How can a small protein grip a surface made largely of loops and charged side chains? This site on a bacterial diadenosine tetraphosphate hydrolase mixes such groups with exposed backbone and a few rings, and any polar group that a binder covers needs a partner to replace the water it loses.

The target sequence is: MSSEKKQEEKQEKKRDPNNPCLFCKDPRGVSLERELAYSARDSYAVSPGHTLVIPRRHVASFFDLTPEEIEACMDLINEERKRLDEEFKPDGYNIGVNVGPAAGQSIFHVHIHVIPRYKGDVENPQGGVRHVIPKHAYYTRK

The starting design, a 68-residue minibinder, is: METVEVTVLLSPPEKDGEEKVRVLIMGRNKLAFLPAKEAERMSDDEIIARVRAEFPLPGVEFVVRRRR

Here is the predicted structure of the unmutated complex.
């Protein structure tokens, strides 16, 4: 009881409950929880299994994560990939982070997208993450 | 009324995919598996009925797409 209560208090302190950020206060769809990060199913999923990996500290830029936070996020990405493989049986993944408004970041708390992909889910998937600039996503190798 | 796309992937999963096809509920975090031979014979209405039975989404209209 005592150590479980201390563990819960540590986890709550790493979240900032006074911050109005959705990822800090009342995250939805929480899947896995760790000391420095958690994962959640995206409320606006683009594909079945779309998952966010989110450091607990309220920090806007991926480039401001500590090495320990980066490691925790990467461990969660790999663990979620295993669970998604089992549950959704995707054929591939896109993994990415929007950093800054110019890249489409709309919530200024780091969230890493893990997006399962399924053969046939779009007509022309070649280019992958290059489709963030749609007109230049595809290229023909000479 | 919200319209939700249901995509039937006629190709089975590349890994561990034997006799089942994936039915993606686009814009939702949901996926169903159907036997491949059954899915090839199902009408759009039959696919929608199967999706509603597994994932009750009241107030939405489903549109089926089929992709390979």
């Amino acid at each position: 009881m005592s150590s479980e209560k201390k563990q819960e208090e540590k986890q709550e302190k790493k979240r900032d409950p006074n911050n109005p950020c959705l990822f800090c206060k009342d995250p939805r769809g929480v899947s896995l929880e760790r000391e420095l990060a958690y994962s959640a199913r995206d409320s606006y999923a683009v594909s079945p299994g779309h998952t966010l990996v989110i450091p607990r500290r309220h920090v806007a830029s991926f480039f401001d994560l500590t090495p320990e936070e980066i490691e925790a996020c990467m461990d969660l990405i790999n663990e979620e990939r295993k669970r998604l493989d089992e549950e959704f049986k995707p054929d591939g993944y896109n993994i990415g982070v929007n950093v800054g408004p110019a890249a489409g970041q709309s919530i200024f708390h780091v969230h890493i997208h893990v997006i399962p992909r399924y053969k046939g889910d779009v007509e022309n998937p070649q280019g992958g993450v290059r489709h963030v600039i749609p007109k230049h996503a595809y290229y023909t190798r000479k | 009324m919200e319209t939700v796309e249901v995509t039937v992937l006629l190709s089975p999963p590349e890994k561990d995919g034997e006799e089942k096809v994936r039915v993606l509920i686009m814009g939702r975090n949901k996926l169903a598996f159907l036997p491949a031979k059954e899915a090839e014979r199902m009408s759009d209405d039959e696919i929608i009925a199967r999706v509603r039975a597994e994932f009750p989404l009241p107030g939405v209209e489903f549109v089926v797409r089929r992709r390979r």

Nothing here comes from a binding experiment; every structure and effect is a prediction. Each trial modifies the reference, the best design so far, and is compared with it.

What does R28K+N29M do to the binder's loop? The pair is strongly disfavored by the calculation, which finds no reliable binding arrangement. Binder Arg28 only grazes the target, but Asn29 hydrogen-bonds to the backbone of target Asp42, Gly49 and His50. Methionine has no amide to do this, making it the likelier cause.

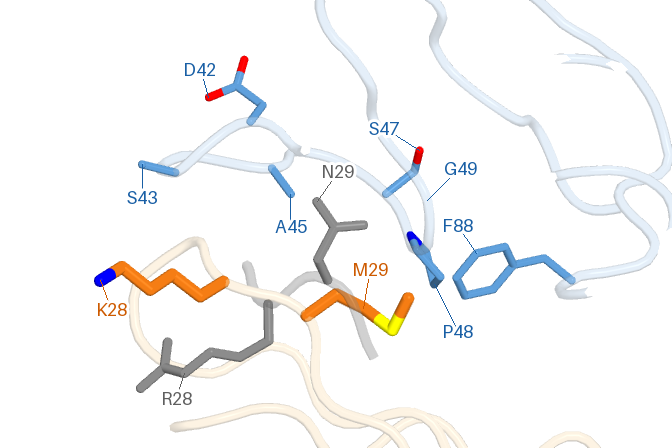
R28K+N29M near target Asp42, Ala45 and Gly49, with old side chains gray, new ones orange and target residues blue. Throughout, dashed lines are the polar contacts of just the one model drawn; only those that persist from model to model count as bonds in the text.

How does E14D+K30G fare? It scores below the reference, with an uncertain pose. Binder Glu14, in the second strand, forms a backbone hydrogen bond with target Asp91 despite their like charges. Aspartate retains that charge, and glycine may loosen the fourth strand, where binder Lys30 makes little contact.

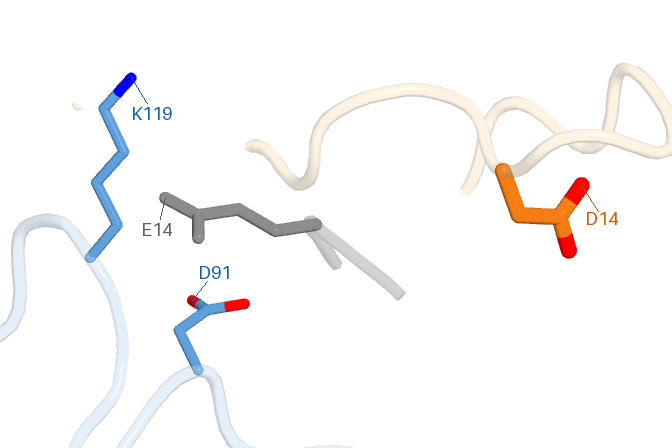
E14D overlaid on the reference pose, near target Asp91 and Lys119.

What follows from G27W+R67Q? The predicted effect is strongly negative, and no dependable complex emerges. Binder Gly27 sits in the loop near target Ala45, where tryptophan may be too bulky. Binder Arg67, in the fifth strand, rests against target Gly120; its contribution cannot be separated.

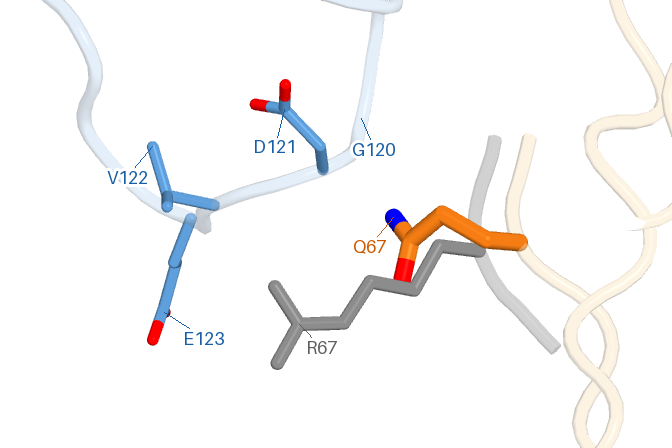
R67Q near target Gly120, Asp121 and Val122.

What about R22Y+G27Y+F33Q? This variant is predicted to bind much worse, without a settled pose. Binder Arg22, in the third strand, forms a salt bridge with target Asp91, which neutral tyrosine cannot reproduce. The binder also gives up Phe33, the fourth-strand ring against target Phe88 and Lys89, and adds bulk at loop position 27.

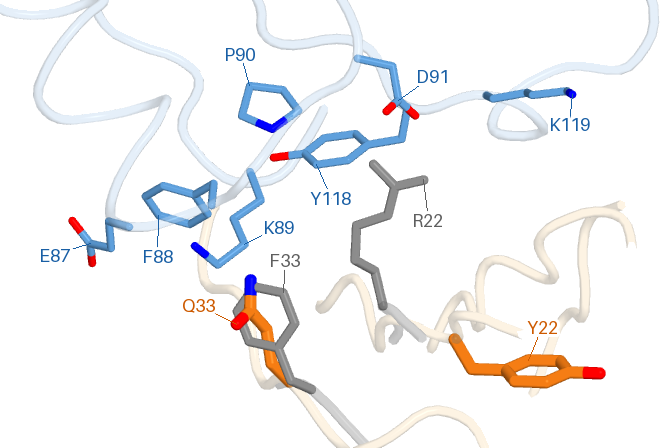
R22Y+F33Q overlaid on the reference pose, near target Phe88, Lys89 and Asp91.

What happens with L24A+R67S? The pair is expected to enhance affinity and becomes the reference. In the binder's third strand, Ala24 still meets target Pro48 but gives up leucine's contact with Tyr118. Binder Ser67 trades contact with target Gly120 for a hydrogen bond to the Lys119 backbone, while binder Met26 gains contact with target Ser47 and Pro48. A few peripheral contacts go, but smaller side chains may let the surfaces settle together.

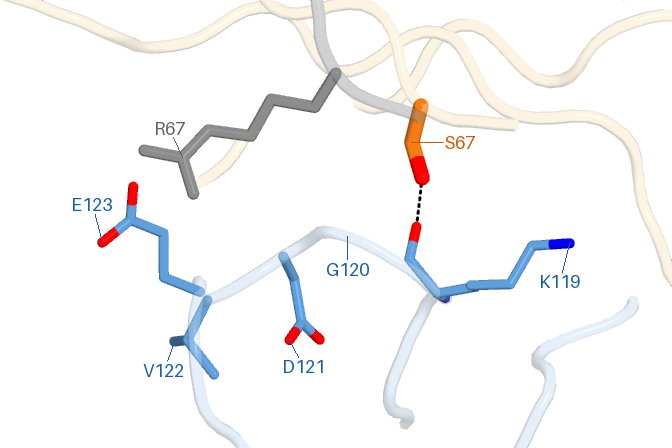
R67S near target Lys119, Gly120 and Asp121.

Where does L9Q+F33A leave the design? It scores far below the reference and cannot be placed with confidence. Binder Leu9, in the first strand, lies against target Gly120 and Asp121, and binder Phe33 against target Lys89. Both substitutions remove nonpolar surface, plausibly weakening separate parts of the interface.

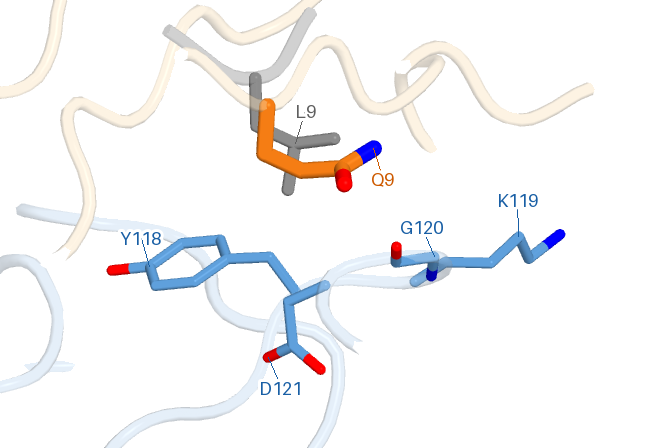
L9Q near target Tyr118, Lys119 and Gly120.

How does the calculation treat P13A+R22L? It strongly disfavors the pair and yields no trustworthy pose. Binder Pro13, in the second strand, hardly reaches the target. Leucine at 22 is more suspect, since it can supply neither arginine's salt bridge to target Asp91 nor its hydrogen bond to the Lys89 backbone.

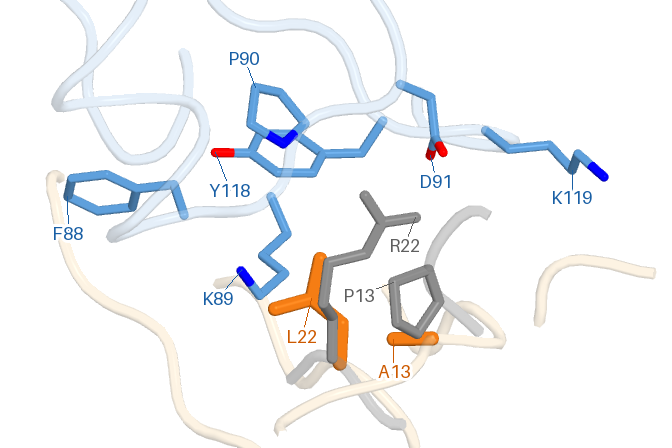
P13A+R22L near target Lys89, Asp91 and Tyr118.

What comes of T7I+P13V+E54K? The predicted effect is strongly positive, and this becomes the reference. Binder Ile7, in the first strand, gains contact with target Asp121, and Val13 with target Lys89. Binder Glu14 now forms a backbone hydrogen bond with target Lys89 and escapes the like charge of Asp91, while binder Lys15 bonds to the target's Glu86 backbone. Valine suits a strand better than proline and may help this realignment. Binder Lys54, in a helix, makes no lasting contact, and no substitution can be credited alone.

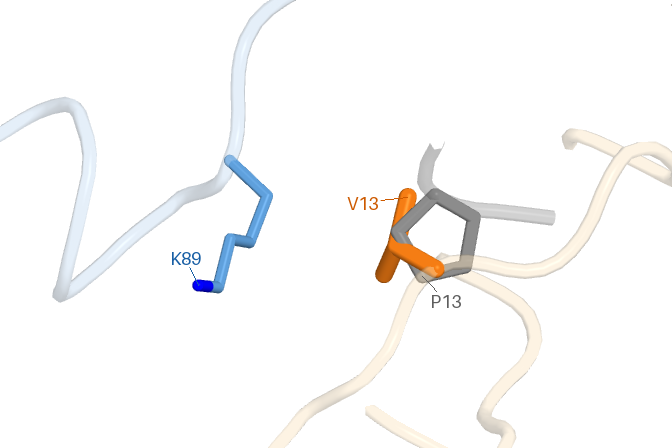
P13V beside target Lys89, with the old binder overlaid on the new pose.

What is the effect of L9I+F33Q? It is expected to reduce affinity. Binder Ile9 keeps target Tyr118 but loses Lys119. Binder Gln33 bonds to the backbone of target Glu87 but abandons phenylalanine's packing against Glu87, Phe88 and Lys89, and the hydrogen bonds from binder Glu14 and Lys15 disappear. The new bond apparently fails to repay these losses.

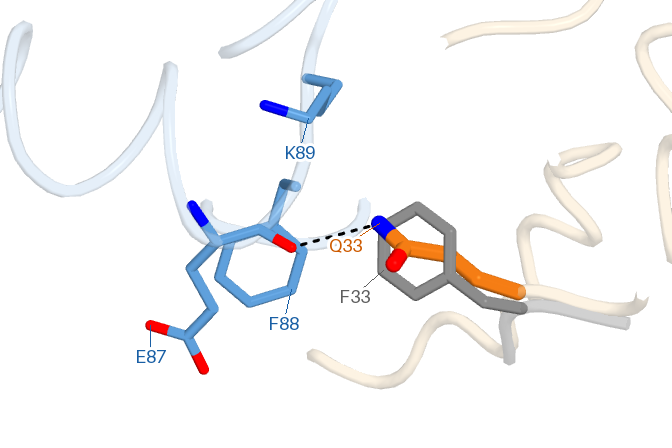
F33Q near target Glu87, Phe88 and Lys89.

How does R22H+A24D+L31Y compare? It scores far below the reference, with no convincing complex. Histidine is shorter than binder Arg22 and mostly neutral, while Asp24 would bring charge against target Pro48. Tyrosine may crowd the space that binder Leu31, in the fourth strand, fills between target Pro48, Phe88 and Tyr118.

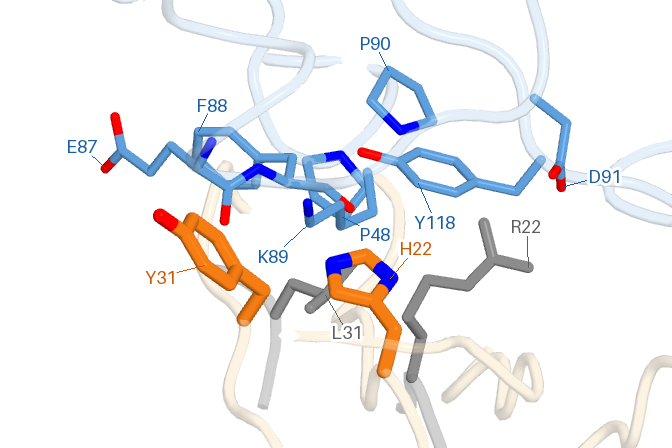
R22H+L31Y overlaid on the reference pose, near target Pro48, Phe88 and Asp91.

What does I25R+R28F+N29E bring? Binding is predicted to be much worse, and the pose is unresolved. Binder Ile25, in the third strand, and Arg28 only skim the target. Glutamate at 29 cannot donate hydrogen bonds as asparagine does, and its charge may sit badly among the target's backbone carbonyls.

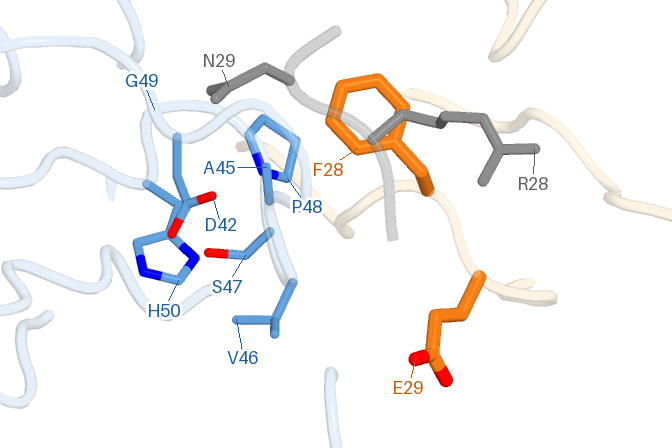
R28F+N29E overlaid on the reference pose, near target Asp42, Gly49 and His50.

And E14H+R22Q+R28Q? The calculation strongly disfavors it and cannot position the binder reliably. Binder Glu14 bonds through its backbone, which histidine could in principle preserve, and Arg28 is peripheral. Glutamine at 22 is polar but uncharged, so the missing salt bridge to target Asp91 is again a plausible cause.

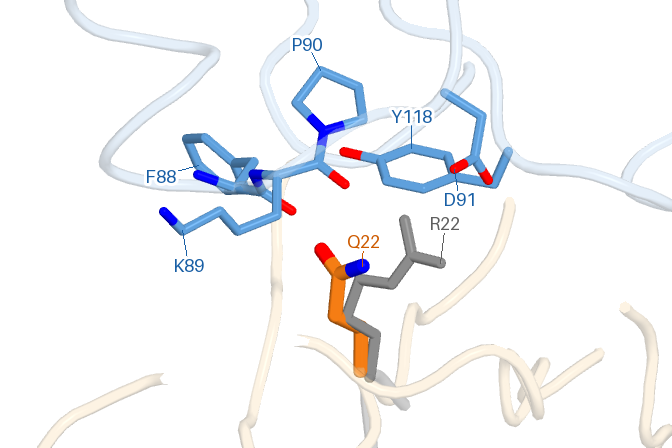
R22Q overlaid on the reference pose, near target Lys89 and Asp91.

What results from K15E+M26R+F33V? It is expected to reduce affinity sharply, leaving no credible pose. Binder Lys15, which bonds to the target's Glu86 backbone, reverses its charge beside an acidic patch. Arginine replaces the loop's nonpolar Met26 between target Ser47 and Asp121, and valine offers less surface than binder Phe33. Any of these could matter.

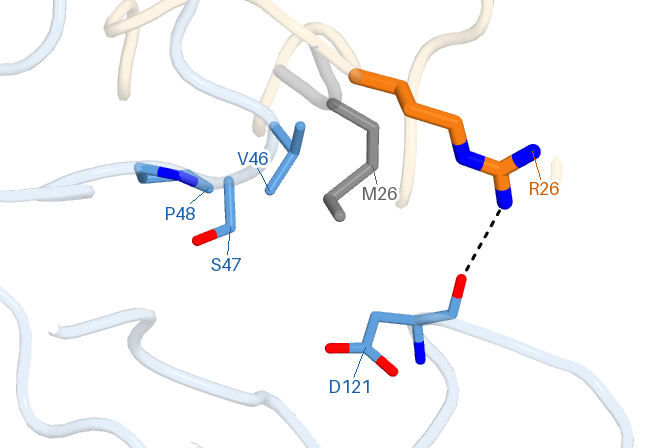
M26R near target Ser47, Pro48 and Asp121.

How does N29G+S67R perform? It scores far below the reference. Binder Gly29 merely brushes the target, losing asparagine's bonds to the Asp42, Gly49 and His50 backbone. Binder Arg67 regains contact with target Gly120 but forfeits the bond to Lys119, and binder Arg65 loses its bond to Gly120. Fewer backbone anchors probably explain the drop.

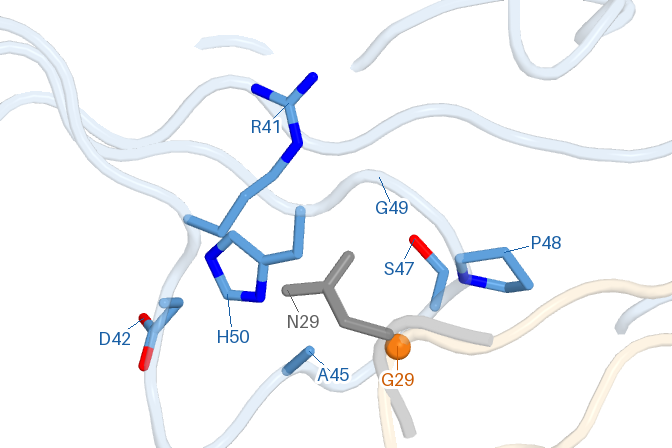
N29G near target Asp42, Gly49 and His50.

What happens with I7V+L9Q+M26L? The predicted effect is strongly negative. Binder Val7 scarcely reaches target Asp121, and Leu26 keeps Asp121 but loses Ser47. Binder Gln9 exchanges packing against target Tyr118 and Lys119 for a bond to the Lys119 backbone. Although binder Ala24 gains target Tyr118, thinner packing overall may account for the result.

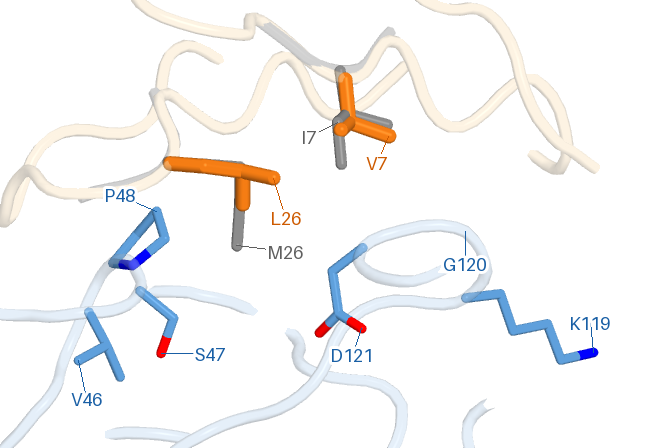
I7V+M26L near target Ser47, Gly120 and Asp121.

What of L9W+N29Q+L31I? It is predicted to bind worse. Binder Gln29 preserves asparagine's contacts, and Trp9 meets target Tyr118 while bonding to the Lys119 backbone. However, binder Ile31 keeps only target Phe88, losing Pro48 and Tyr118, and binder Ile7 leaves target Asp121. Isoleucine's branching may fit this space less well than leucine's.

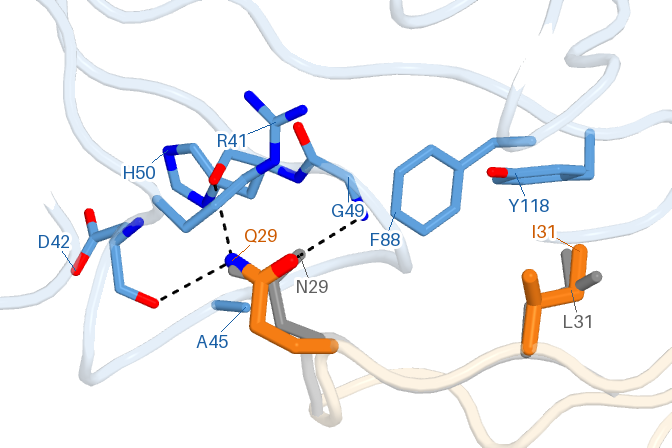
N29Q+L31I near target Asp42, Gly49, Phe88 and Tyr118.

Where does I25A+G27D stand? It is strongly disfavored by the calculation, with no well-defined pose. Binder Gly27 now forms a backbone-to-backbone hydrogen bond with target Val46, a close approach that a side chain might obstruct. Binder Ile25 makes little contact, though shrinking it could disturb the binder's own fold.

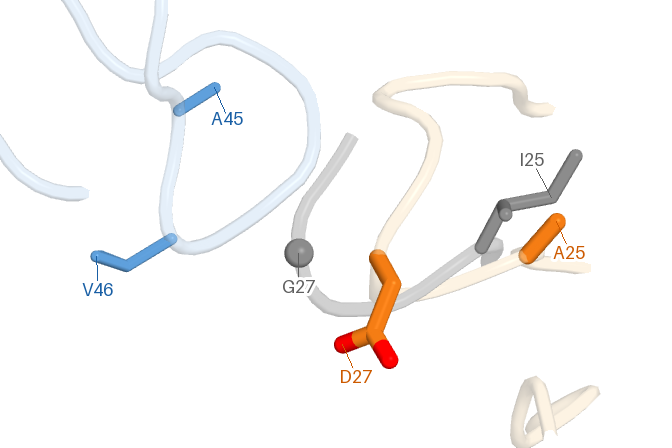
I25A+G27D near target Ala45 and Val46.

The best design carries L24A+R67S and T7I+P13V+E54K. It scores far above the start, and its interface is predicted with confidence.

Its sequence is: METVEVIVLLSPVEKDGEEKVRVAIMGRNKLAFLPAKEAERMSDDEIIARVRAKFPLPGVEFVVRRSR

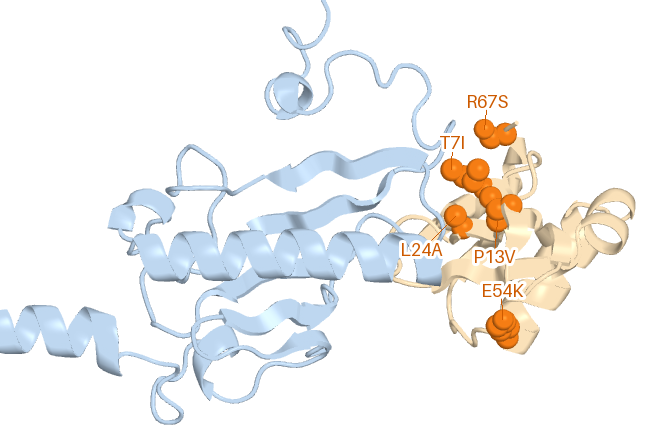
The final complex, with the target pale blue, the binder pale orange and side chains that differ from the start as orange spheres.

What, then, does this target want from a binder? The predictions favor hydrogen bonds to its exposed backbone, supported by well-fitted nonpolar side chains. Binder position 29 calls for an amide, preferably asparagine, facing target Asp42, Gly49 and His50. Arg22 supplies the salt bridge to target Asp91, Gly27 approaches target Val46, and binder Glu14, Lys15, Arg65 and Ser67 add further backbone anchors.

For packing, the predictions favor binder Leu31 among target Pro48, Phe88 and Tyr118, Phe33 against target Phe88 and Lys89, and Leu9 against target Tyr118. Binder Ile7, Val13, Met26 and a small Ala24 complete the fit.

They argue against removing the charge at binder position 22 or the amide at 29, adding a side chain at 27, and trading packing at 9 or 33 for a polar contact. Because every trial combines substitutions, these preferences are inferences, best supported where several replacements point the same way.